# Reading a nanobody interface on 6-carboxy-5,6,7,8-tetrahydropterin synthase

The starting design is a 118-residue nanobody that sits across helices and a neighbouring strand of 6-carboxy-5,6,7,8-tetrahydropterin synthase from Rickettsia felis.

Target sequence: MIKCTRRIEFDAGHRIIGHQNKCQFLHGHRYVLEIAIAANKTDKLGMVIDFGLIKDVAKKWIDENFDHSLILHQDDKEMGQQIENCTGQKIYYMQNNPTAENIATHLKNEIFPKLFVGQNFFVSNLKLYETPNCFVEV

Starting nanobody: QVQLVESGGGLVQAGGSLRLSCVVSGSTFSNGLFGWYRQAPGKQRELVAAIFLETFTNYVDSVKGRFTISKDNAKKTVYLQMNSLKPEDTADYFCNLQPGRYRGNDVWGQGTQVTVSS

Predicted complex (target, then binder):
């Protein structure tokens, strides 16, 4: 099995509803996402995956949905709608609180399988860092 | 809220063609990640095609070259053109939207039945 890793960074704000005081306030991170791709064979150029494909698809999705945005629980729509009304910014709502684990799980189980359906590779692992030294792995 | 309504299913002979439509009500159409899923009787629902930003399309191997996913932003409609249909393609077909910003959870349509007779 051959593995390839792609690193994508984005800035996003979030909060966790129903948690301790710090976590329930809006705050932001420079997130780092590491996408591990695995395949059993290479293409005709001897490569596991075209670097352009990973960059174009995954990065574009992150740029359109997460980068420079707020990531909120769907039950946090009242606050999200007030922010949107004031600034015009777009907000990404999740079914669960946007913890690093839930964000990574959402990408691995819901987003990337659709983005990469039918490819001769699969996403084997995701790491999501909220700080340089703290990450979740799914 | 966002709603998806599928149409275009029906009975067709093997080798025939059908075009499924999925009309989307809501504001997140352009940035959404759309998929067509199918579920045969007694089988798990499977993703067969996906589209992002009109230009990133992917298909499972069993439908490559026969099915084409596309979207029309003006009509807020996602299509699945199904050619060279086989009895194995018989299933309920569901439109799915991961809406991107503003929407939260995936949205599912009610489905449309496709039956391919030999």
């Amino acid at each position: 099995m051959i593995k390839c890793t792609r690193r994508i960074e984005f800035d996003a704000g979030h909060r966790i509803i129903g948690h301790q005081n710090k976590c329930q306030f809006l705050h932001g991170h420079r997130y780092v996402l590491e996408i591990a791709i695995a395949a059993n064979k290479t293409d005709k150029l001897g490569m596991v995956i075209d670097f352009g494909l990973i960059k174009d698809v995954a990065k574009k999705w992150i740029d359109e949905n997460f980068d420079h945005s707020l990531i909120l629980h769907q039950d946090d729509k009242e606050m999200g709608q007030q922010i949107e009304n004031c600034t015009g910014q777009k907000i990404y709502y999740m079914q669960n609180n946007p913890t690093a684990e839930n964000i990574a799980t959402h990408l691995k189980n819901e987003i990337f399988p659709k983005l990469f359906v039918g490819q001769n590779f699969f996403v084997s692992n995701l790491k999501l860092y909220e700080t340089p030294n703290c990450f979740v792995e799914v | 809220q966002v709603q998806l309504v599928e149409s275009g299913g029906g009975l067709v002979q093997a080798g025939g063609s059908l075009r499924l439509s999925c009309v989307v009500s809501g504001s997140t159409f352009s940035n959404g990640l759309f998929g067509w899923y199918r579920q045969a009787p007694g089988k798990q629902r499977e993703l067969v095609a996906a589209i992002f930003l009109e230009t990133f399309t992917n298909y499972v191997d069993s439908v490559k070259g026969r099915f084409t996913i596309s979207k029309d932003n003006a009509k807020k409609t996602v299509y699945l053109q199904m050619n060279s249909l086989k009895p194995e393609d018989t299933a309920d077909y569901f439109c799915n939207l991961q809406p991107g910003r503003y929407r939260g959870n995936d949205v599912w349509g009610q489905g449309t039945q496709v039956t391919v007779s030999s």

Numbering is sequential along each chain, with no antibody scheme applied. All structures and effects come from comparing computed predictions, and none is measured.

In CDR2, the binder's F52 rests against target K60, W61, E64 and L115, while its N58 hydrogen-bonds to target Q119 and the backbone of target L115. Binder L33, L47, A50, N96 and D106 surround target K114, and CDR3 makes backbone hydrogen bonds with the target strand at I91 and Y93.

Each variant is built on the template, meaning the best design so far. Substitutions are always in the binder.

## The CDR1 edge

Problem: Is N31T predicted to weaken or strengthen binding?

Solution: It strengthens predicted binding, and the variant becomes the template. Asparagine and threonine both only graze target E64, so local contacts do not explain the gain. In CDR3, binder G100 gains a backbone hydrogen bond with target Y93, binder N105 moves its hydrogen bond from target Q74 to Q95, and binder Q98 loses its bond to target Y92.

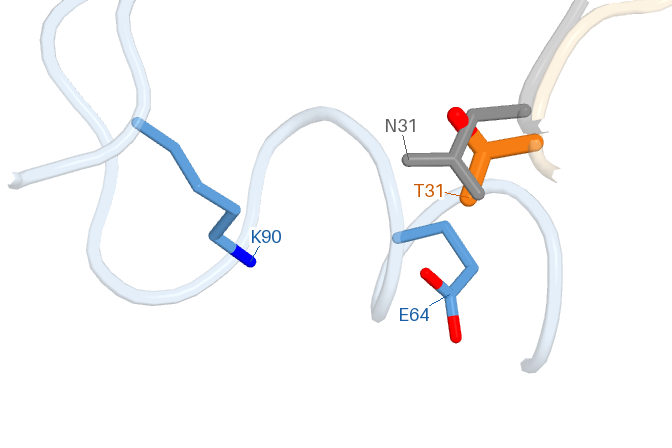
N31T beside target E64 and K90, with the old side chain gray, the new one orange and target residues blue. Only one of the repeated predictions is pictured each time, with dashes for its possible hydrogen bonds; the text counts only contacts that most of the models share.

## CDR3 along the strand and CDR2 on the helices

Problem: Does G104P make the nanobody a weaker predicted binder?

Solution: Yes, it is predicted to be far weaker. The glycine lightly touches target Q74 and Y93 through Q95, whereas the proline variant cannot be placed reliably. Proline restricts the backbone and lacks an amide hydrogen, which may rule out a shape CDR3 needs.

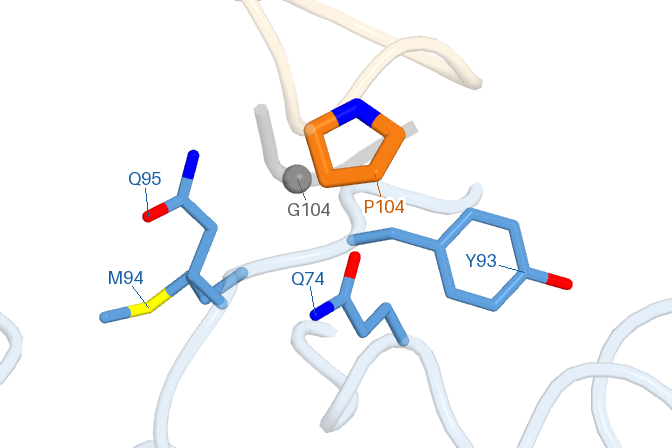
G104P with target Q74, Y93, M94 and Q95.

Problem: How do F52N, Y59E, N96Y and Y102L together look for predicted binding?

Solution: Poor; modelled binding deteriorates sharply, leaving no dependable pose. In the template, F52 lies on the target helices, Y59 brushes target V117 and G118, N96 hydrogen-bonds to target K114, and the Y102 backbone bonds to target K77. Losing the ring at 52 or crowding the target lysine could each hurt, but the effects cannot be separated.

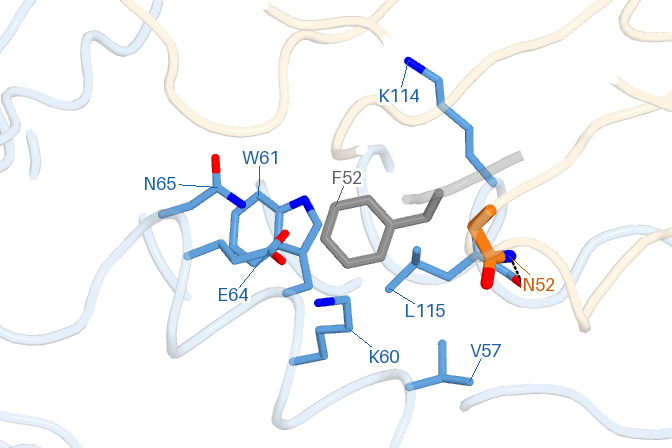
F52N among target residues including K60, W61, E64 and L115.

Problem: What do G100D and N105E do to predicted binding?

Solution: They greatly impair it in the model. Binder position 100 loses its backbone bond with target Y93 and merely grazes target N65, while position 105 lets go of target Q95. Binder Y102 now pairs with target Y93, and binder F52 loses contact with target E64. This suggests that CDR3 slips into a less favorable alignment.

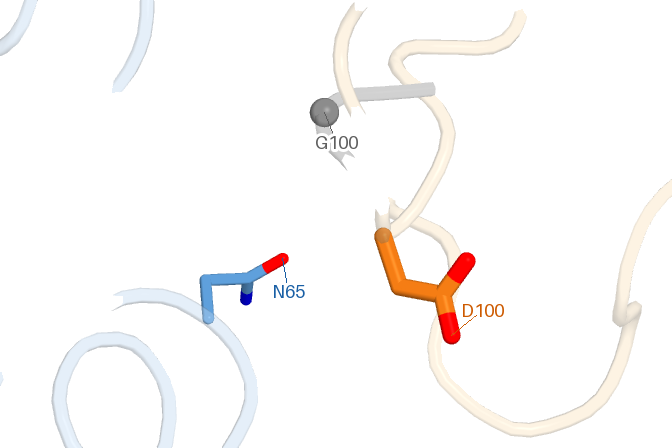
G100D near target N65, with the template overlaid on the variant's pose.

Problem: Does Y102N give better predicted affinity than the template has?

Solution: No, predicted affinity is poorer. The tyrosine's backbone hydrogen bond to target K77 gives way to a faint contact with target Y93. Since the lost bond uses the backbone, the side chain may act by positioning the loop.

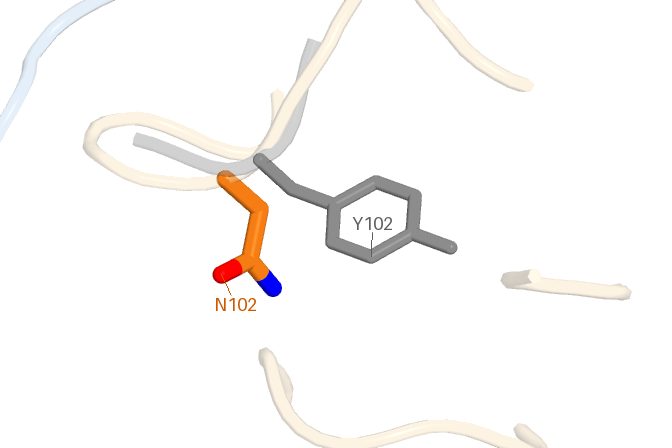
Y102N, with no target residue near enough to be drawn.

Problem: Are F52Y and D106Q expected to weaken or strengthen binding?

Solution: They weaken predicted binding severely, and the model finds no convincing placement. Tyrosine adds a hydroxyl to a ring already enclosed by target K60, W61, E64 and L115. Glutamine removes a negative charge close to target E110, but any relief from repulsion fails to rescue the pair. Either substitution could be responsible.

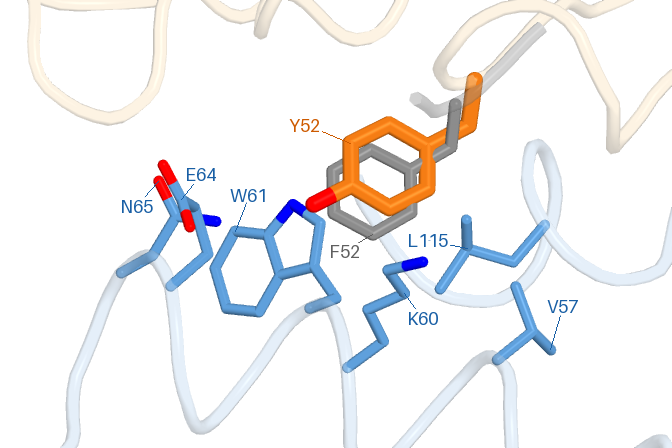
F52Y with target V57, K60, W61, E64, N65 and L115.

Problem: Do L33F, F52Y, R103A and N105A make a weaker predicted binder?

Solution: Yes, a much weaker one in the model, with an uncertain pose. Binder L33, against target K114 and L115, and binder F52, also on L115, both grow and may overfill that patch. The alanines remove a side chain that skims target K77 and Y93 and another that hydrogen-bonds to target Q95. F52Y is again suspect, but is not isolated.

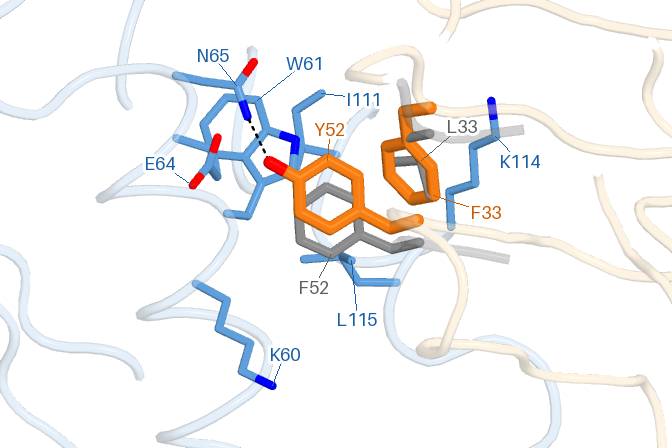
F52Y and L33F around target W61, E64, K114 and L115.

Problem: How do G100L and R101D look for predicted binding?

Solution: Poor; expected binding falls steeply, and no trustworthy complex emerges. The template's G100 pairs with target Y93, while its R101 bonds to the backbone of target E64 and lies against target K90. Leucine may crowd the strand, and a short, negative aspartate seems ill suited to reaching toward that glutamate.

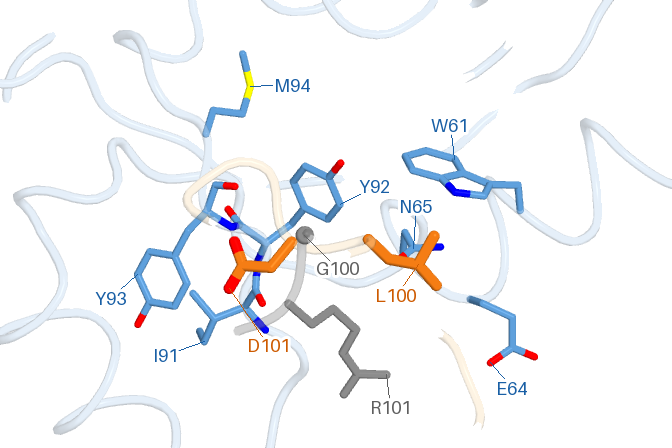
R101D and G100L laid onto the template's pose, near target E64, N65, Y92 and Y93.

Problem: What does G104M do to predicted binding?

Solution: It strongly impairs modelled binding. Methionine turns glycine's light touch on target Y93 into packing, but binder G100 loses its backbone bond to that residue. New contacts with target F116 and N65 do not compensate. As with proline, the loop seems to miss glycine's small size or flexibility.

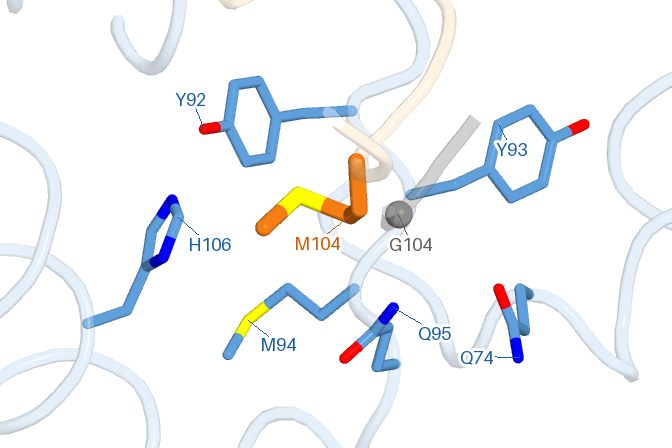
G104M beside target Q74, Y92 through Q95, and H106.

Problem: Do N96Q and R101V improve on the template's predicted affinity?

Solution: No, computed affinity is poorer. Binder Q96 keeps the hydrogen bond to target K114. Valine, however, loses arginine's contacts with target E64 and K90 and only brushes target N65 and the strand. Its shorter reach is a plausible cause, though the glutamine may contribute.

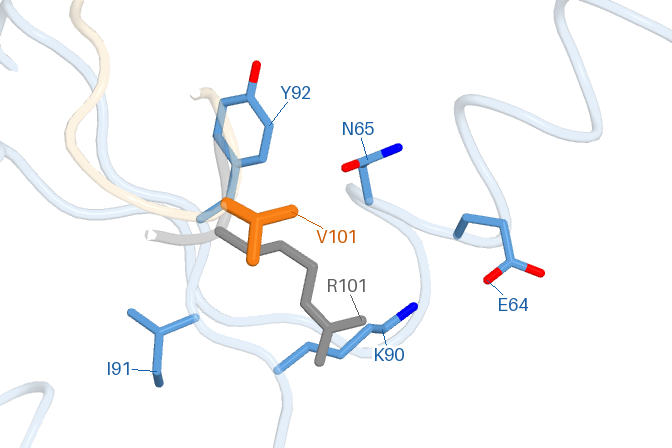
R101V with target E64, N65, K90, I91 and Y92.

## The loops around target K90, Y93 and K114

Problem: Are T28D, S30R, Y102N and R103L predicted to weaken or strengthen binding?

Solution: They strengthen predicted binding, and all four enter the template. Binder position 28, previously without a steady contact, forms a salt bridge with target K90, while position 30 remains free. Binder N102 and L103 only graze target Y93, giving up contact with target K77. Elsewhere, binder N58, Q98 and N105 gain contacts with target F116, K114 and Q74, respectively. Because Y102N alone is unfavorable, its companions probably offset it, perhaps through the new charge pair.

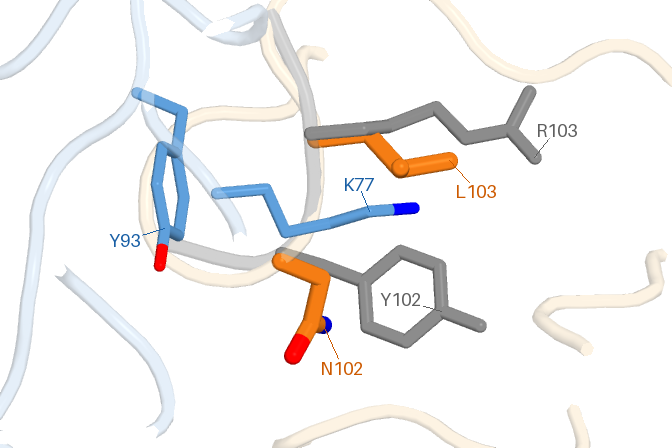
Y102N and R103L near target K77 and Y93.

Problem: Does G100R make this new template a weaker predicted binder?

Solution: Yes, it is predicted to be weaker. Arginine keeps the backbone bond with target Y93 and adds contacts with target E64 and N65. However, binder R101 leaves target K90 for a salt bridge with target E84, and the newly gained contacts of binder Q98 and N105 disappear. A side chain here may cost more in rearrangement than it earns.

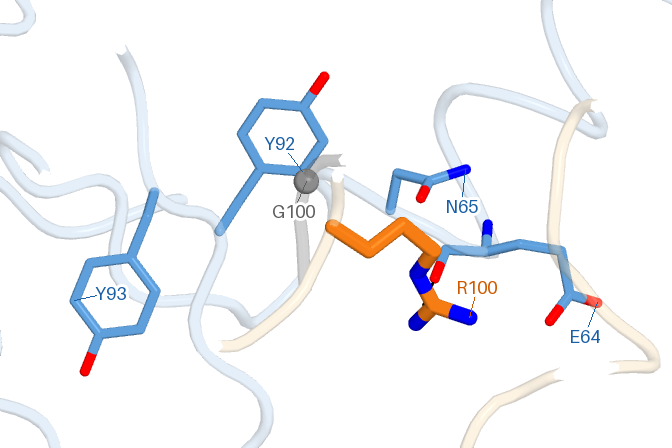
G100R with target E64, N65, Y92 and Y93.

Problem: How do A50G and G104L look for predicted binding?

Solution: Poor; computed binding deteriorates greatly, and the pose is unresolved. A50G removes a methyl group resting on target K114, while G104L adds bulk where glycine skims the target strand. This fits a preference for glycine at 104, although A50G may share the blame.

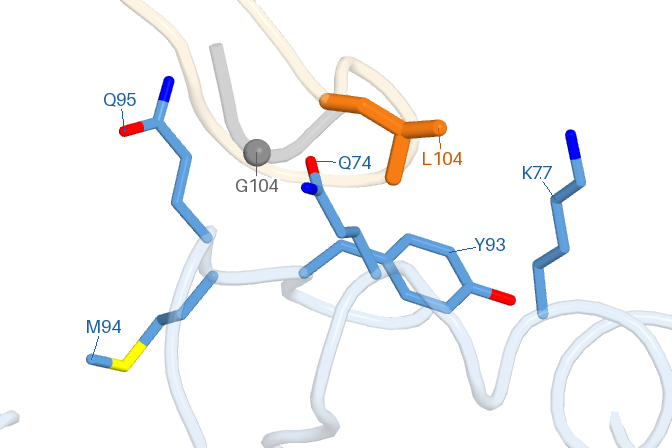
G104L beside target Q74, K77 and Y93 through Q95.

Problem: What do L97F and L103I do to predicted binding?

Solution: They impair it heavily in the model. Binder position 97 loses a marginal contact with target K114, and position 103 still grazes target Y93. Binder D106 gains a salt bridge with target K114, but binder N58, Q98 and N105 lose contacts with target F116, K114 and Q95, respectively. Even peripheral side chains may therefore help shape the loop.

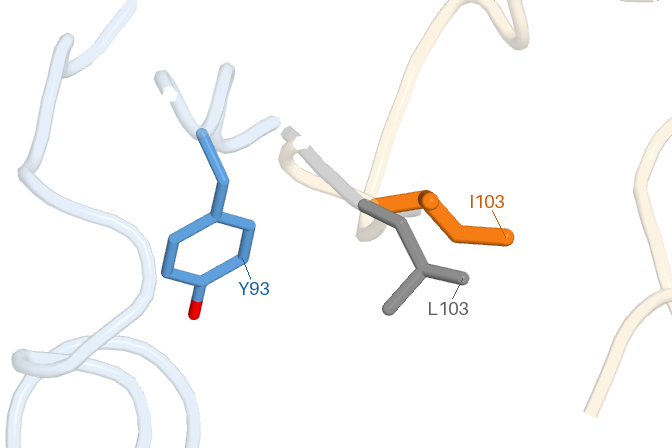
L103I next to target Y93.

Problem: Do L33W and P99N give better predicted affinity than the template has?

Solution: No, predicted affinity is far poorer, with no reliable placement. Binder L33 nestles against target K114 and L115 and bonds to that lysine through its backbone, so tryptophan may be too large. Binder P99 scarcely meets target Y92, but replacing it could loosen CDR3.

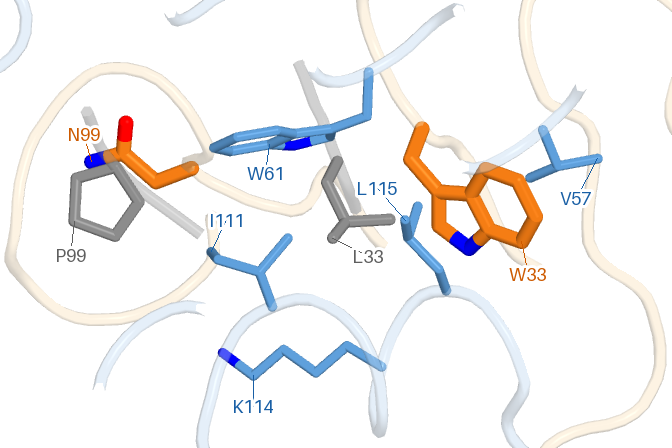
L33W and P99N with target V57, W61, I111, K114 and L115.

Problem: Are Q98A and N105E expected to weaken or strengthen binding?

Solution: They strengthen predicted binding, and both join the template. Alanine gives up target I111 but stays against target K114, while glutamate loses asparagine's hydrogen bonds to target Q74 and Q95. In exchange, binder P99 settles on target H106 and binder D106 forms a salt bridge with target K114. A smaller residue at 98 may let the loop seat better, though neither substitution is tested alone.

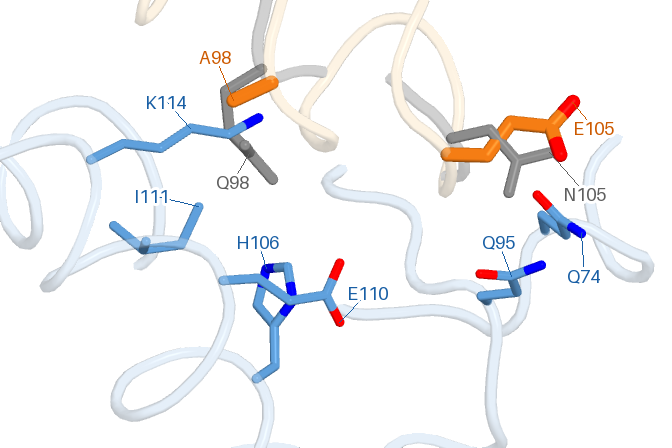
Q98A and N105E with target Q74, Q95, H106, E110, I111 and K114.

Problem: Do Y59K, G100L, L103I and D106P make a weaker predicted binder?

Solution: Yes, a far weaker one in the model, and it adopts a different pose. Binder position 59 leaves target V117 and G118 for a salt bridge with target D50. Binder L100 and P106 make only glancing contacts elsewhere, and I103 has no steady partner. Losing both the backbone bond to target Y93 and the salt bridge to target K114 plausibly unseats CDR3.

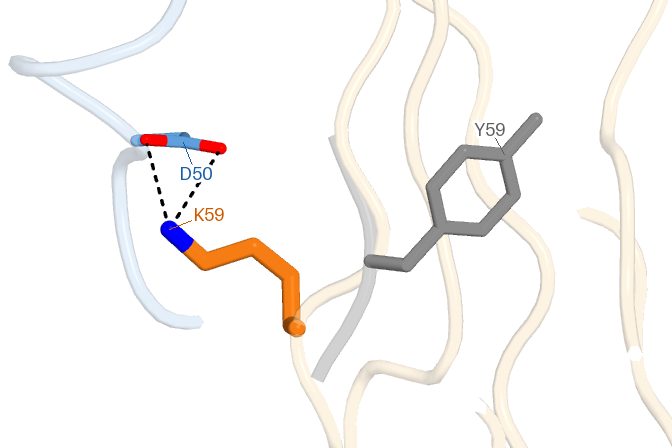
Y59K near target D50, with the template overlaid on the variant's pose.

## The whole interface

The best design carries T28D, S30R, N31T, Q98A, Y102N, R103L and N105E. Its predicted binding is far better than the starting design's, and its interface is modelled with confidence.

Final nanobody: QVQLVESGGGLVQAGGSLRLSCVVSGSDFRTGLFGWYRQAPGKQRELVAAIFLETFTNYVDSVKGRFTISKDNAKKTVYLQMNSLKPEDTADYFCNLAPGRNLGEDVWGQGTQVTVSS

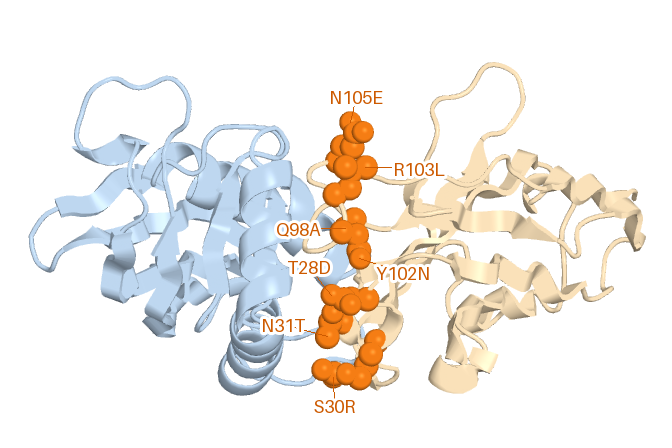
The final complex, with the target pale blue, the binder pale orange and side chains that differ from the start as orange spheres.

Against the target helices, the predictions favor keeping the binder's nonpolar F52 and L33, flanked by L47, L53 and F56, with N58 supplying hydrogen bonds. Target K114 meets a hydrogen-bonding partner in binder N96, an opposite charge in D106 and a small side chain in A98. Support for these choices comes from contacts and combined substitutions, so individual requirements remain uncertain.

Along the strand, the predictions most clearly favor glycine at binder positions 100 and 104, whose backbones pair with target Y93 and Q95 in the final model. They also favor the long binder R101, which reaches target E64 and K90. Threonine suits binder position 31, and charges nearby may help: the final model pairs binder R30 with target E64, although the salt bridge from binder D28 no longer appears.

The predictions argue against replacing those two glycines, shortening R101 or enlarging the residues at 33 and 52. Extra contacts appear to be a poor trade when they disturb how CDR3 lies along the target.